Charged and polar side chains are comfortable in water, so a binder that covers them has to offer something in return. The site on our target, the catalytic subunit of molybdopterin synthase from Pseudomonadota, mixes such groups with aromatic rings and methionine across helices, loops and strands. The partner is a 91-residue minibinder. Every structure and outcome here comes from computer prediction, with nothing measured in a lab.

Target sequence: MSATVRVRVQEGDFDVASLQRSLLQGDAAEGAIATFTGYVRNSNNDRPVLALELEHYPGMTERSITSIARDACARWPLLAVGVVHRVGKLKPANQIVWVGVSAKHREAAFAACEFIMDYLKTRAPFWKKETGPDGSHWVDARQSDNERAGRW

Starting binder: GKKYKFILKLPKDKKLAAKVWKIVDKLLDSKSKKEREKLIKELKEKFPDFKFEIYDELPEEFKKESKGLSQLIMPSKDPKTIILVEEIEED

Here is the predicted structure of the unmutated complex.
Amino acid sequence: MSATVRVRVQEGDFDVASLQRSLLQGDAAEGAIATFTGYVRNSNNDRPVLALELEHYPGMTERSITSIARDACARWPLLAVGVVHRVGKLKPANQIVWVGVSAKHREAAFAACEFIMDYLKTRAPFWKKETGPDGSHWVDARQSDNERAGRW
Amino acid sequence: GKKYKFILKLPKDKKLAAKVWKIVDKLLDSKSKKEREKLIKELKEKFPDFKFEIYDELPEEFKKESKGLSQLIMPSKDPKTIILVEEIEED
Repeated sequence: MSATVRVRVQEGDFDVASLQRSLLQGDAAEGAIATFTGYVRNSNNDRPVLALELEHYPGMTERSITSIARDACARWPLLAVGVVHRVGKLKPANQIVWVGVSAKHREAAFAACEFIMDYLKTRAPFWKKETGPDGSHWVDARQSDNERAGRW
Repeated sequence: GKKYKFILKLPKDKKLAAKVWKIVDKLLDSKSKKEREKLIKELKEKFPDFKFEIYDELPEEFKKESKGLSQLIMPSKDPKTIILVEEIEED
């Protein structure tokens, strides 16, 4: 059976409770759900962060994220995968990304959720601009994020 | 069954990439080598001033980038350069 994959890329906020419910199909096949919610922090590399702006190519971003989610479905026996990623201008404490995975068993749910997040941080086509007290600058991917993705 | 792997890099200029995207979108949905060849030909005809780097097997320089992924879509660092890496597995 093919897993259900739903991906949204949007400027607006999202409701995690509704997203978690969407991972259940009504037949009680799911034994586990694993989720991750990412937030904009008030600092990065010990610099204060006042704003974060994400740019992307509409359509292409969704397709890239869907491909990552489908690759997770090929590696683990998943039932549903959901990803919501925000774009545009964000501030500290804002939600930025949600990943949710349902599966029969917890091992697949945890592994797939982590796999999807690792690749979202390093391979999804976003440009990130941080604004601090001293101005704005574009952010490169962190080496630690690349090392985590490479372990797969 | 057949398994396809793509690494696709698009122009960094967002306005230019948007003009190319219509054909690239169809290319990503293609199910046969013949269909992909037709779409690549269309791309070359519509954007003749672009440099195309097209590979039919995964070069070593991309193996780490593509590990665990069936597609990788990202901006090219070179303007008007499109990089497509295609790898096909057959049963």

Mutations are always in the binder, and each round is compared with the template, the best design so far.

## Round 1: Position 57

If Glu57 is changed to Lys, predicted binding improves. The starting design cannot be placed reliably on the target, and the new loop lysine has no lasting contact with it, so contacts don't explain the gain. The variant becomes the template.

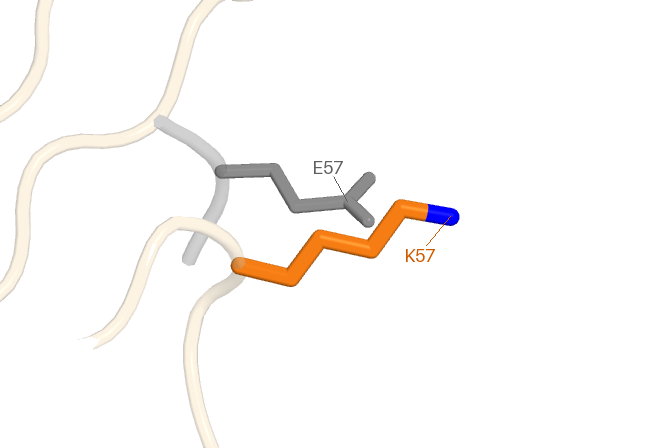
Glu57 to Lys, with the old side chain gray, the new one orange and no target residue (blue in other close-ups) near enough to draw. These views use one predicted model apiece and draw its polar contacts as dashes; some don't hold up in repeat predictions, and the text doesn't count them.

## Round 2: Position 67

Of the template and the Lys67 to Tyr variant, the template is the better predicted binder. This loop position keeps its backbone hydrogen bond to target Tyr119. The ring leaves target Trp152 for Tyr119, Arg123, Ala149 and Gly150, and hydrogen-bonds to Arg123. These extra contacts bring no benefit, and Lys67 stays.

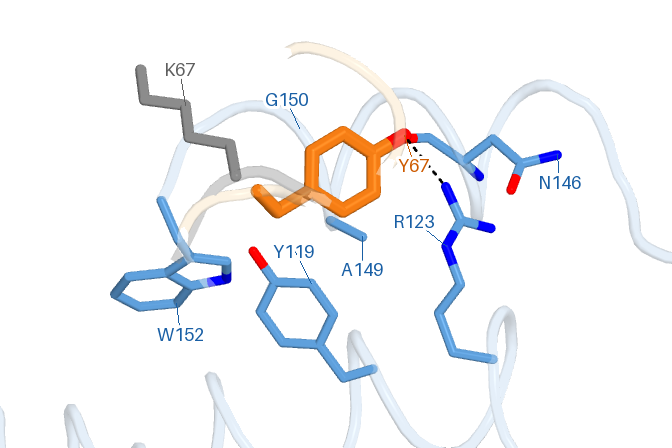
Lys67 to Tyr beside target Tyr119, Arg123 and Trp152.

## Round 3: Positions 65, 71 and 73

With Glu65 to Asn, Gln71 to Gly and Ile73 to Val, the modelled hold loosens sharply, leaving no dependable pose. In the template, Glu65 makes a backbone hydrogen bond to target Arg123, and Ile73 rests against target Met60 and Arg63. Trimming Gln71 and Ile73 may undermine their strand, though no single mutation can be blamed.

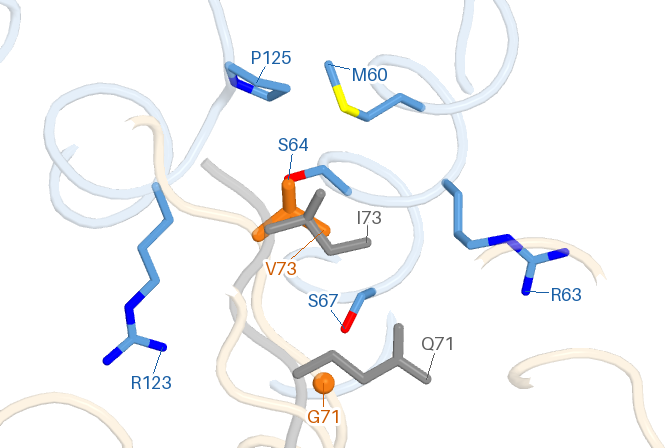
Ile73 to Val and Gln71 to Gly near target Met60, Arg63 and Ser67.

## Round 4: Positions 12, 14 and 22

If Lys12 goes to Gln, Lys14 to Glu and Lys22 to Phe, predicted binding suffers badly and the pose becomes uncertain. Lys14 lies against target Glu55 and His56, so a glutamate there may be repelled by Glu55. Lys12, whose backbone bonds to target Trp127, could also matter.

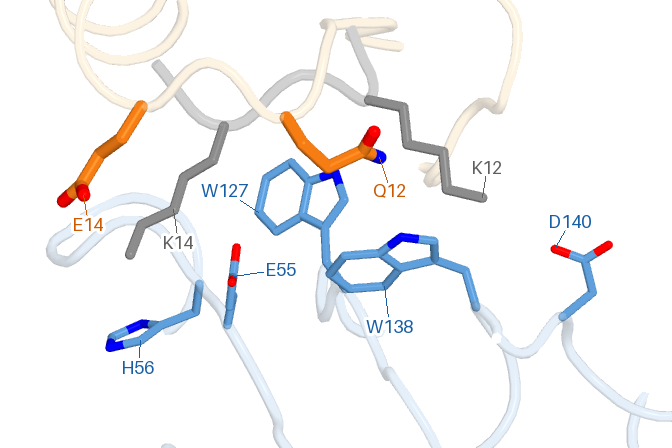
Lys14 to Glu and Lys12 to Gln, overlaid on the template's pose near target Glu55, His56 and Trp127.

## Round 5: Positions 4 and 74

Between the template and a variant with Tyr4 to Lys and Met74 to Gln, the prediction favors the variant. Position 4 makes no regular target contact. Met74 only grazes the target, whereas glutamine's amide can hydrogen-bond, and Gln74 bonds to the backbone of target Thr122. Binder Lys14 also trades target His56 for a salt bridge with Glu55, and binder Ser70 bonds to target Ser67. Both mutations carry forward.

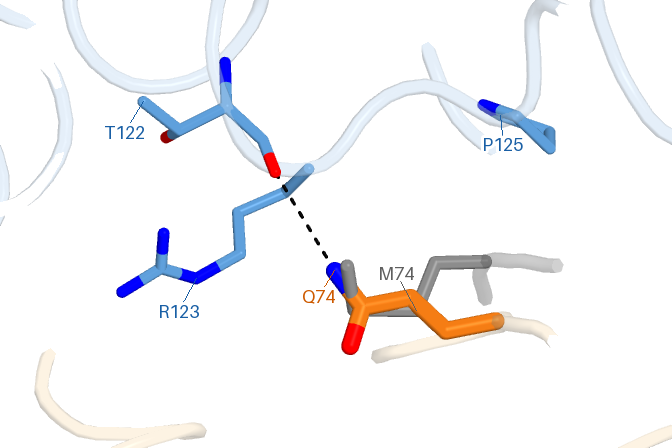
Met74 to Gln beside target Thr122, Arg123 and Pro125.

## Round 6: Positions 28 and 65

With Leu28 to Ala and Glu65 to Asp, the predicted grip holds about steady. Alanine gives up most of leucine's contact with target Arg63, while Asp65 keeps the bond to target Arg123, probably because it runs through the backbone. The template is unchanged.

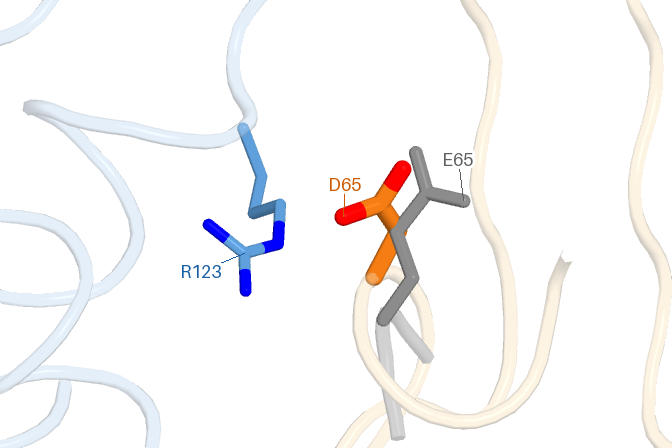
Glu65 to Asp beside target Arg123.

## Round 7: Position 70

If Ser70 becomes Gln, computed binding falls steeply and no reliable pose remains. From its loop, Ser70 hydrogen-bonds to target Ser67 and Asp71, and its backbone also bonds to Asp71. Glutamine is polar too, but is probably too long for this close-range network.

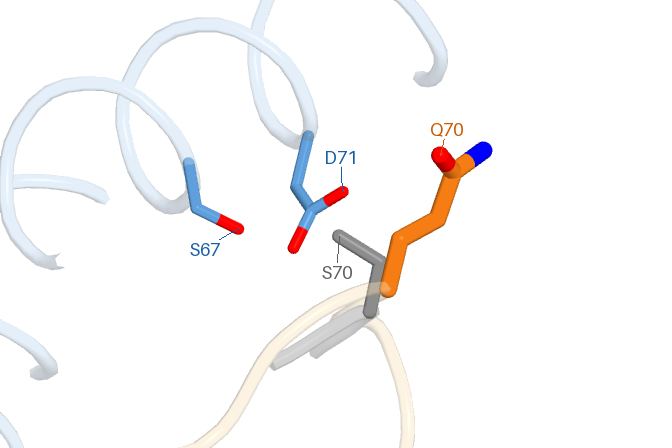
Ser70 to Gln beside target Ser67 and Asp71.

## Round 8: Position 22

Of the template and the Lys22 to Gln variant, neither is the clearly better predicted binder. Neither side chain keeps up a target contact from this spot on the first helix, so the charge appears dispensable. The template keeps Lys22.

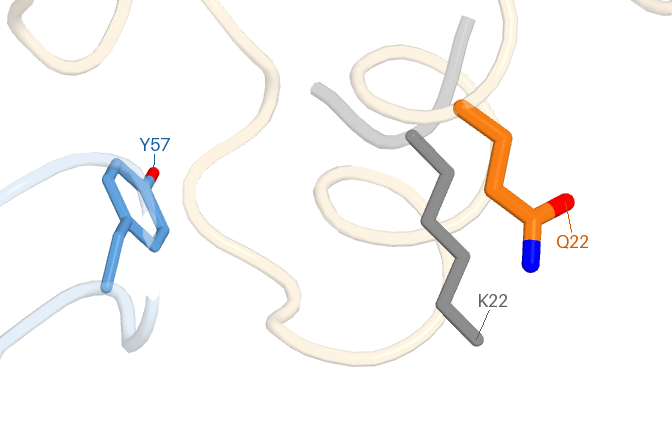
Lys22 to Gln near target Tyr57.

## Round 9: Position 68

With Gly68 to Val, the predicted hold weakens greatly. Valine presses against target Phe115, Tyr119 and Trp152, a seemingly good hydrophobic match. But hydrogen bonds from binder Glu65, Lys67 and Gln74 disappear, and a new salt bridge between Glu65 and target Arg123 doesn't compensate. The loop probably needs glycine's small size or backbone freedom.

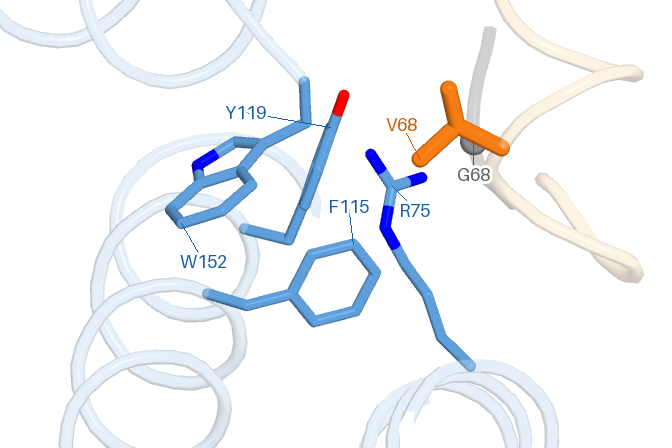
Gly68 to Val among target Arg75, Phe115, Tyr119 and Trp152.

## Round 10: Positions 10, 18 and 69

If Leu10 goes to Ile, Ala18 to Pro and Leu69 to Asn, binding is predicted to be severely compromised, with no settled pose. Proline may disrupt the first helix where Ala18 meets target Tyr57. Asparagine would replace a greasy contact with target Tyr119 and Arg123, and isoleucine could alter the fit against target Met60.

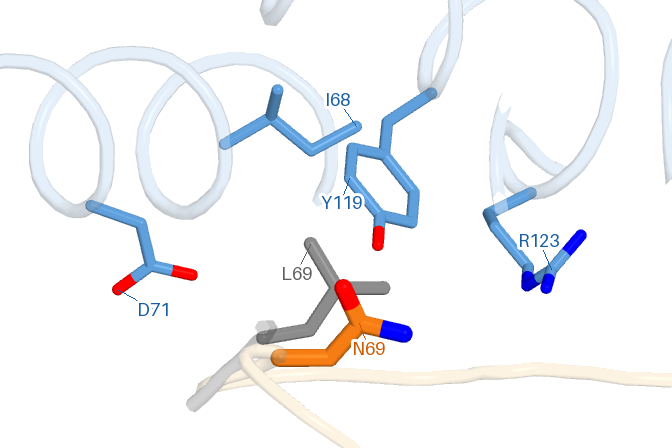
Leu69 to Asn, overlaid on the template's pose near target Ile68, Tyr119 and Arg123.

## Round 11: Positions 12, 14 and 28

Against a variant with Lys12 to Ile, Lys14 to Asp and Leu28 to Arg, the template is by far the better predicted binder. The variant has no trustworthy pose. Like charges may be the trouble: Asp14 would face target Glu55 and Arg28 would face target Arg63.

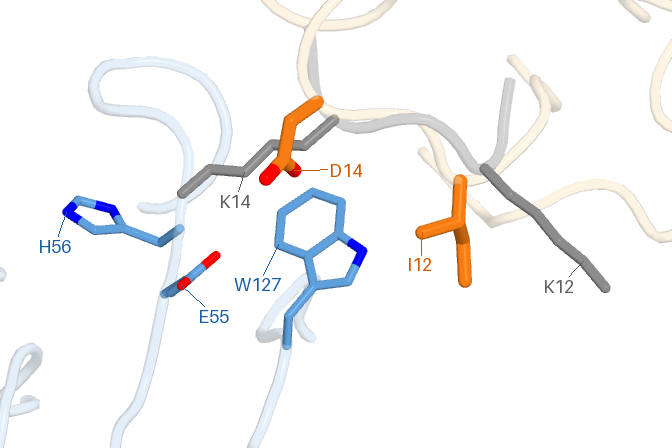
Lys14 to Asp and Lys12 to Ile, overlaid on the template's pose near target Glu55, His56 and Trp127.

## Round 12: Positions 8, 25 and 58

With Leu8 to Ile, Asp25 to Ser and Leu58 to Ile, the modelled hold tightens markedly. Positions 8 and 58 have no persistent target contact, and Ser25 actually gives up a salt bridge to target Arg63. That arginine now meets binder Gln71 through a hydrogen bond and lies against Ile73, while binder Pro75 reaches target Tyr57. Gln74 loses its bond to target Thr122. The strand may be seating better, though the credit can't be divided. All three mutations enter the template.

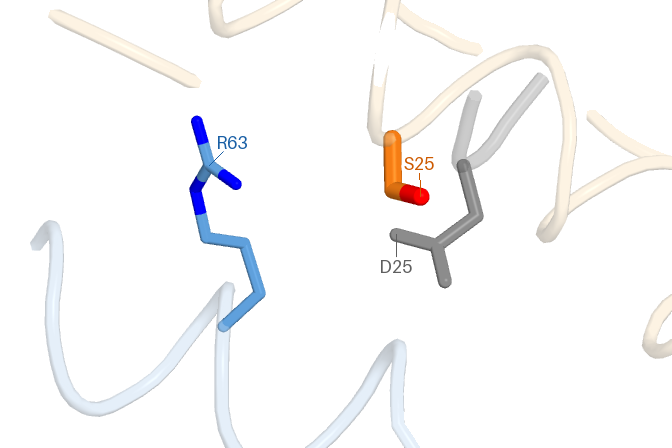
Asp25 to Ser beside target Arg63.

## Round 13: Positions 28, 68 and 73

If Leu28 becomes Lys, Gly68 becomes Tyr and Ile73 becomes Val, predicted binding drops heavily and the placement is unreliable. Bulk at position 68 is a suspect, given Round 9. Lysine also brings positive charge toward target Arg63, and valine shortens the reach toward target Met60 and Ser64.

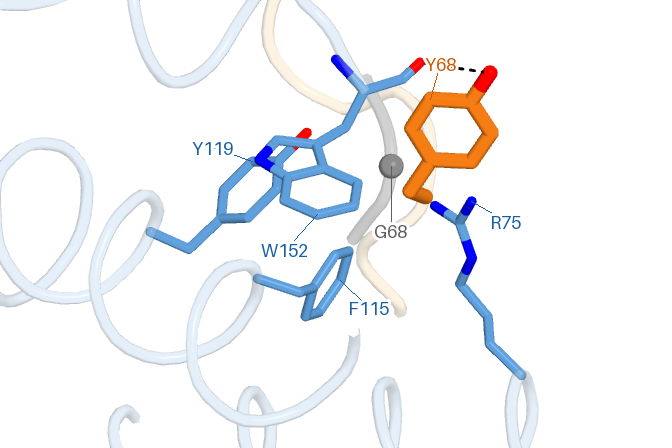
Gly68 to Tyr among target Arg75, Phe115, Tyr119 and Trp152.

## Round 14: Positions 17, 73 and 74

Between the template and a variant with Ala17 to Met, Ile73 to Leu and Gln74 to Phe, the prediction strongly favors the template. Met17 adds contact with target Met60, but Leu73 loses target Ser64. Phe74 lies against target Arg123 and Ala124 without glutamine's hydrogen bond to the Arg123 backbone, and binder Gln71 loses its bond to target Arg63. Added hydrophobic surface seems a poor trade for those bonds.

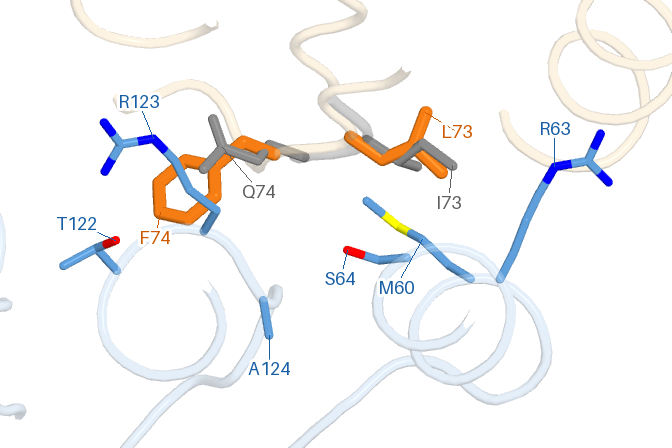
Ile73 to Leu and Gln74 to Phe near target Met60, Arg63, Ser64 and Arg123.

## Round 15: Positions 28, 69 and 75

With Leu28 to Tyr, Leu69 to Thr and Pro75 to Ile, the computed grip is far weaker and the pose doubtful. The original residues lean on target Arg63, Tyr119 and Tyr57, respectively. Threonine may be too short and polar for position 69, but its effect isn't isolated.

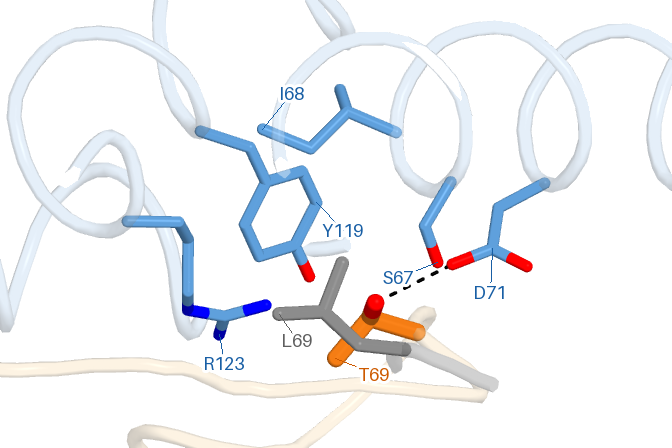
Leu69 to Thr near target Ile68, Tyr119 and Arg123.

## Round 16: Positions 7, 10 and 66

If Ile7 goes to Val, Leu10 to Phe and Ser66 to Ala, predicted binding improves. On the first strand, Leu10 reaches only target Met60, while the broader phenylalanine spans Tyr57, Met60 and Pro125. Binder Ala17 gains contact with Met60 too. Positions 7 and 66 don't engage the target, making the ring the likeliest, though unproven, cause. All three are kept.

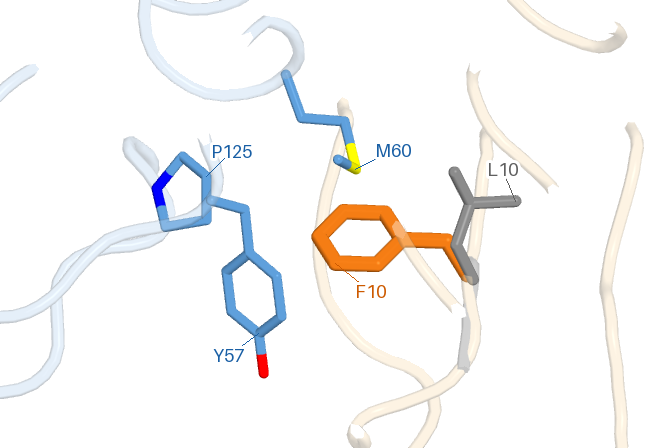
Leu10 to Phe against target Tyr57, Met60 and Pro125.

## Round 17: Positions 69, 71 and 73

Set against a variant with Leu69 to Phe, Gln71 to Gly and Ile73 to Val, the template is predicted to bind much better. The variant cannot be placed with confidence. Glycine removes the side chain that bonds to target Arg63, valine trims its hydrophobic neighbor, and phenylalanine may crowd target Tyr119.

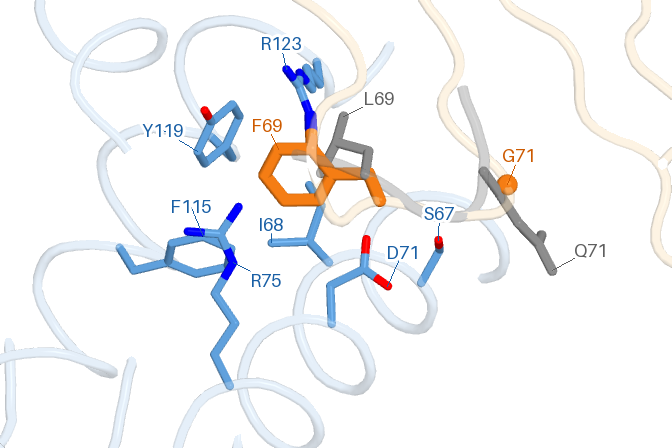
Leu69 to Phe and Gln71 to Gly near target Ser67, Asp71, Tyr119 and Arg123.

## Round 18: Positions 14, 29 and 75

With Lys14 to Gln, Asp29 to Trp and Pro75 to Val, the predicted hold slackens drastically, with no credible pose. Neutral replacements cannot form the salt bridges from Lys14 to target Glu55 and from Asp29 to target Arg63, a plausible cause. Pro75's contact with target Tyr57 is also at stake.

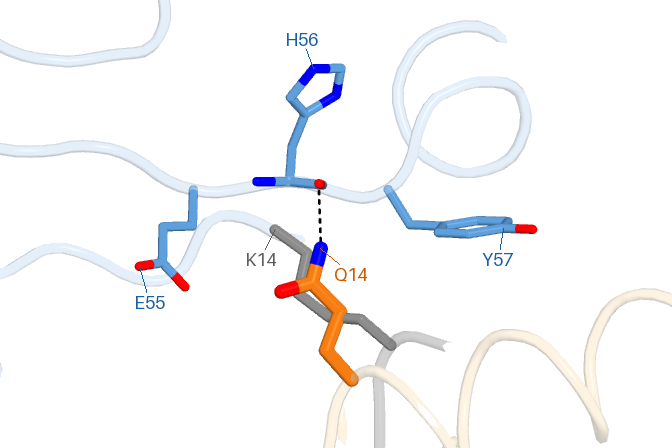
Lys14 to Gln near target Glu55, His56 and Tyr57.

## What this target wants

The best design is the Round 16 template, which carries the mutations from Rounds 1, 5, 12 and 16. It has a confidently modelled interface and is predicted to bind far better than the start.

Final binder: GKKKKFVIKFPKDKKLAAKVWKIVSKLLDSKSKKEREKLIKELKEKFPDFKFEIYDKIPEEFKKEAKGLSQLIQPSKDPKTIILVEEIEED

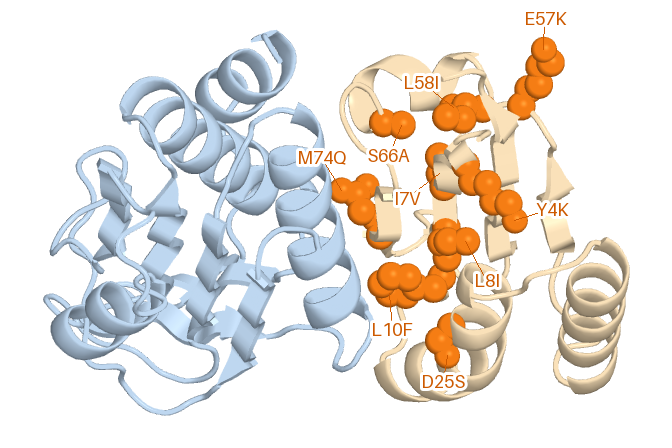
The final complex, with the target pale blue, the binder pale orange and side chains that differ from the start as orange spheres.

The predictions favor hydrophobic cover around target Tyr57 and Met60, supplied by binder Phe10, Ala17, Trp21, Ile73 and Pro75, with Leu69 against target Tyr119 and Arg123. Around that cover they favor matched polar partners: Lys14 for target Glu55, Asp29 and Gln71 for target Arg63, and Gln74 for the backbone of target Arg123. Most of these preferences rest on grouped mutations, and Trp21 is never varied.

The clearest evidence concerns the binder's loop, where the models prefer Lys67 to tyrosine, a tiny Gly68, and a short Ser70 bonding to target Ser67 and Asp71. They argue against enlarging these residues and, more tentatively, against placing like charges opposite target Glu55 or Arg63, or trading hydrogen bonds for extra bulk.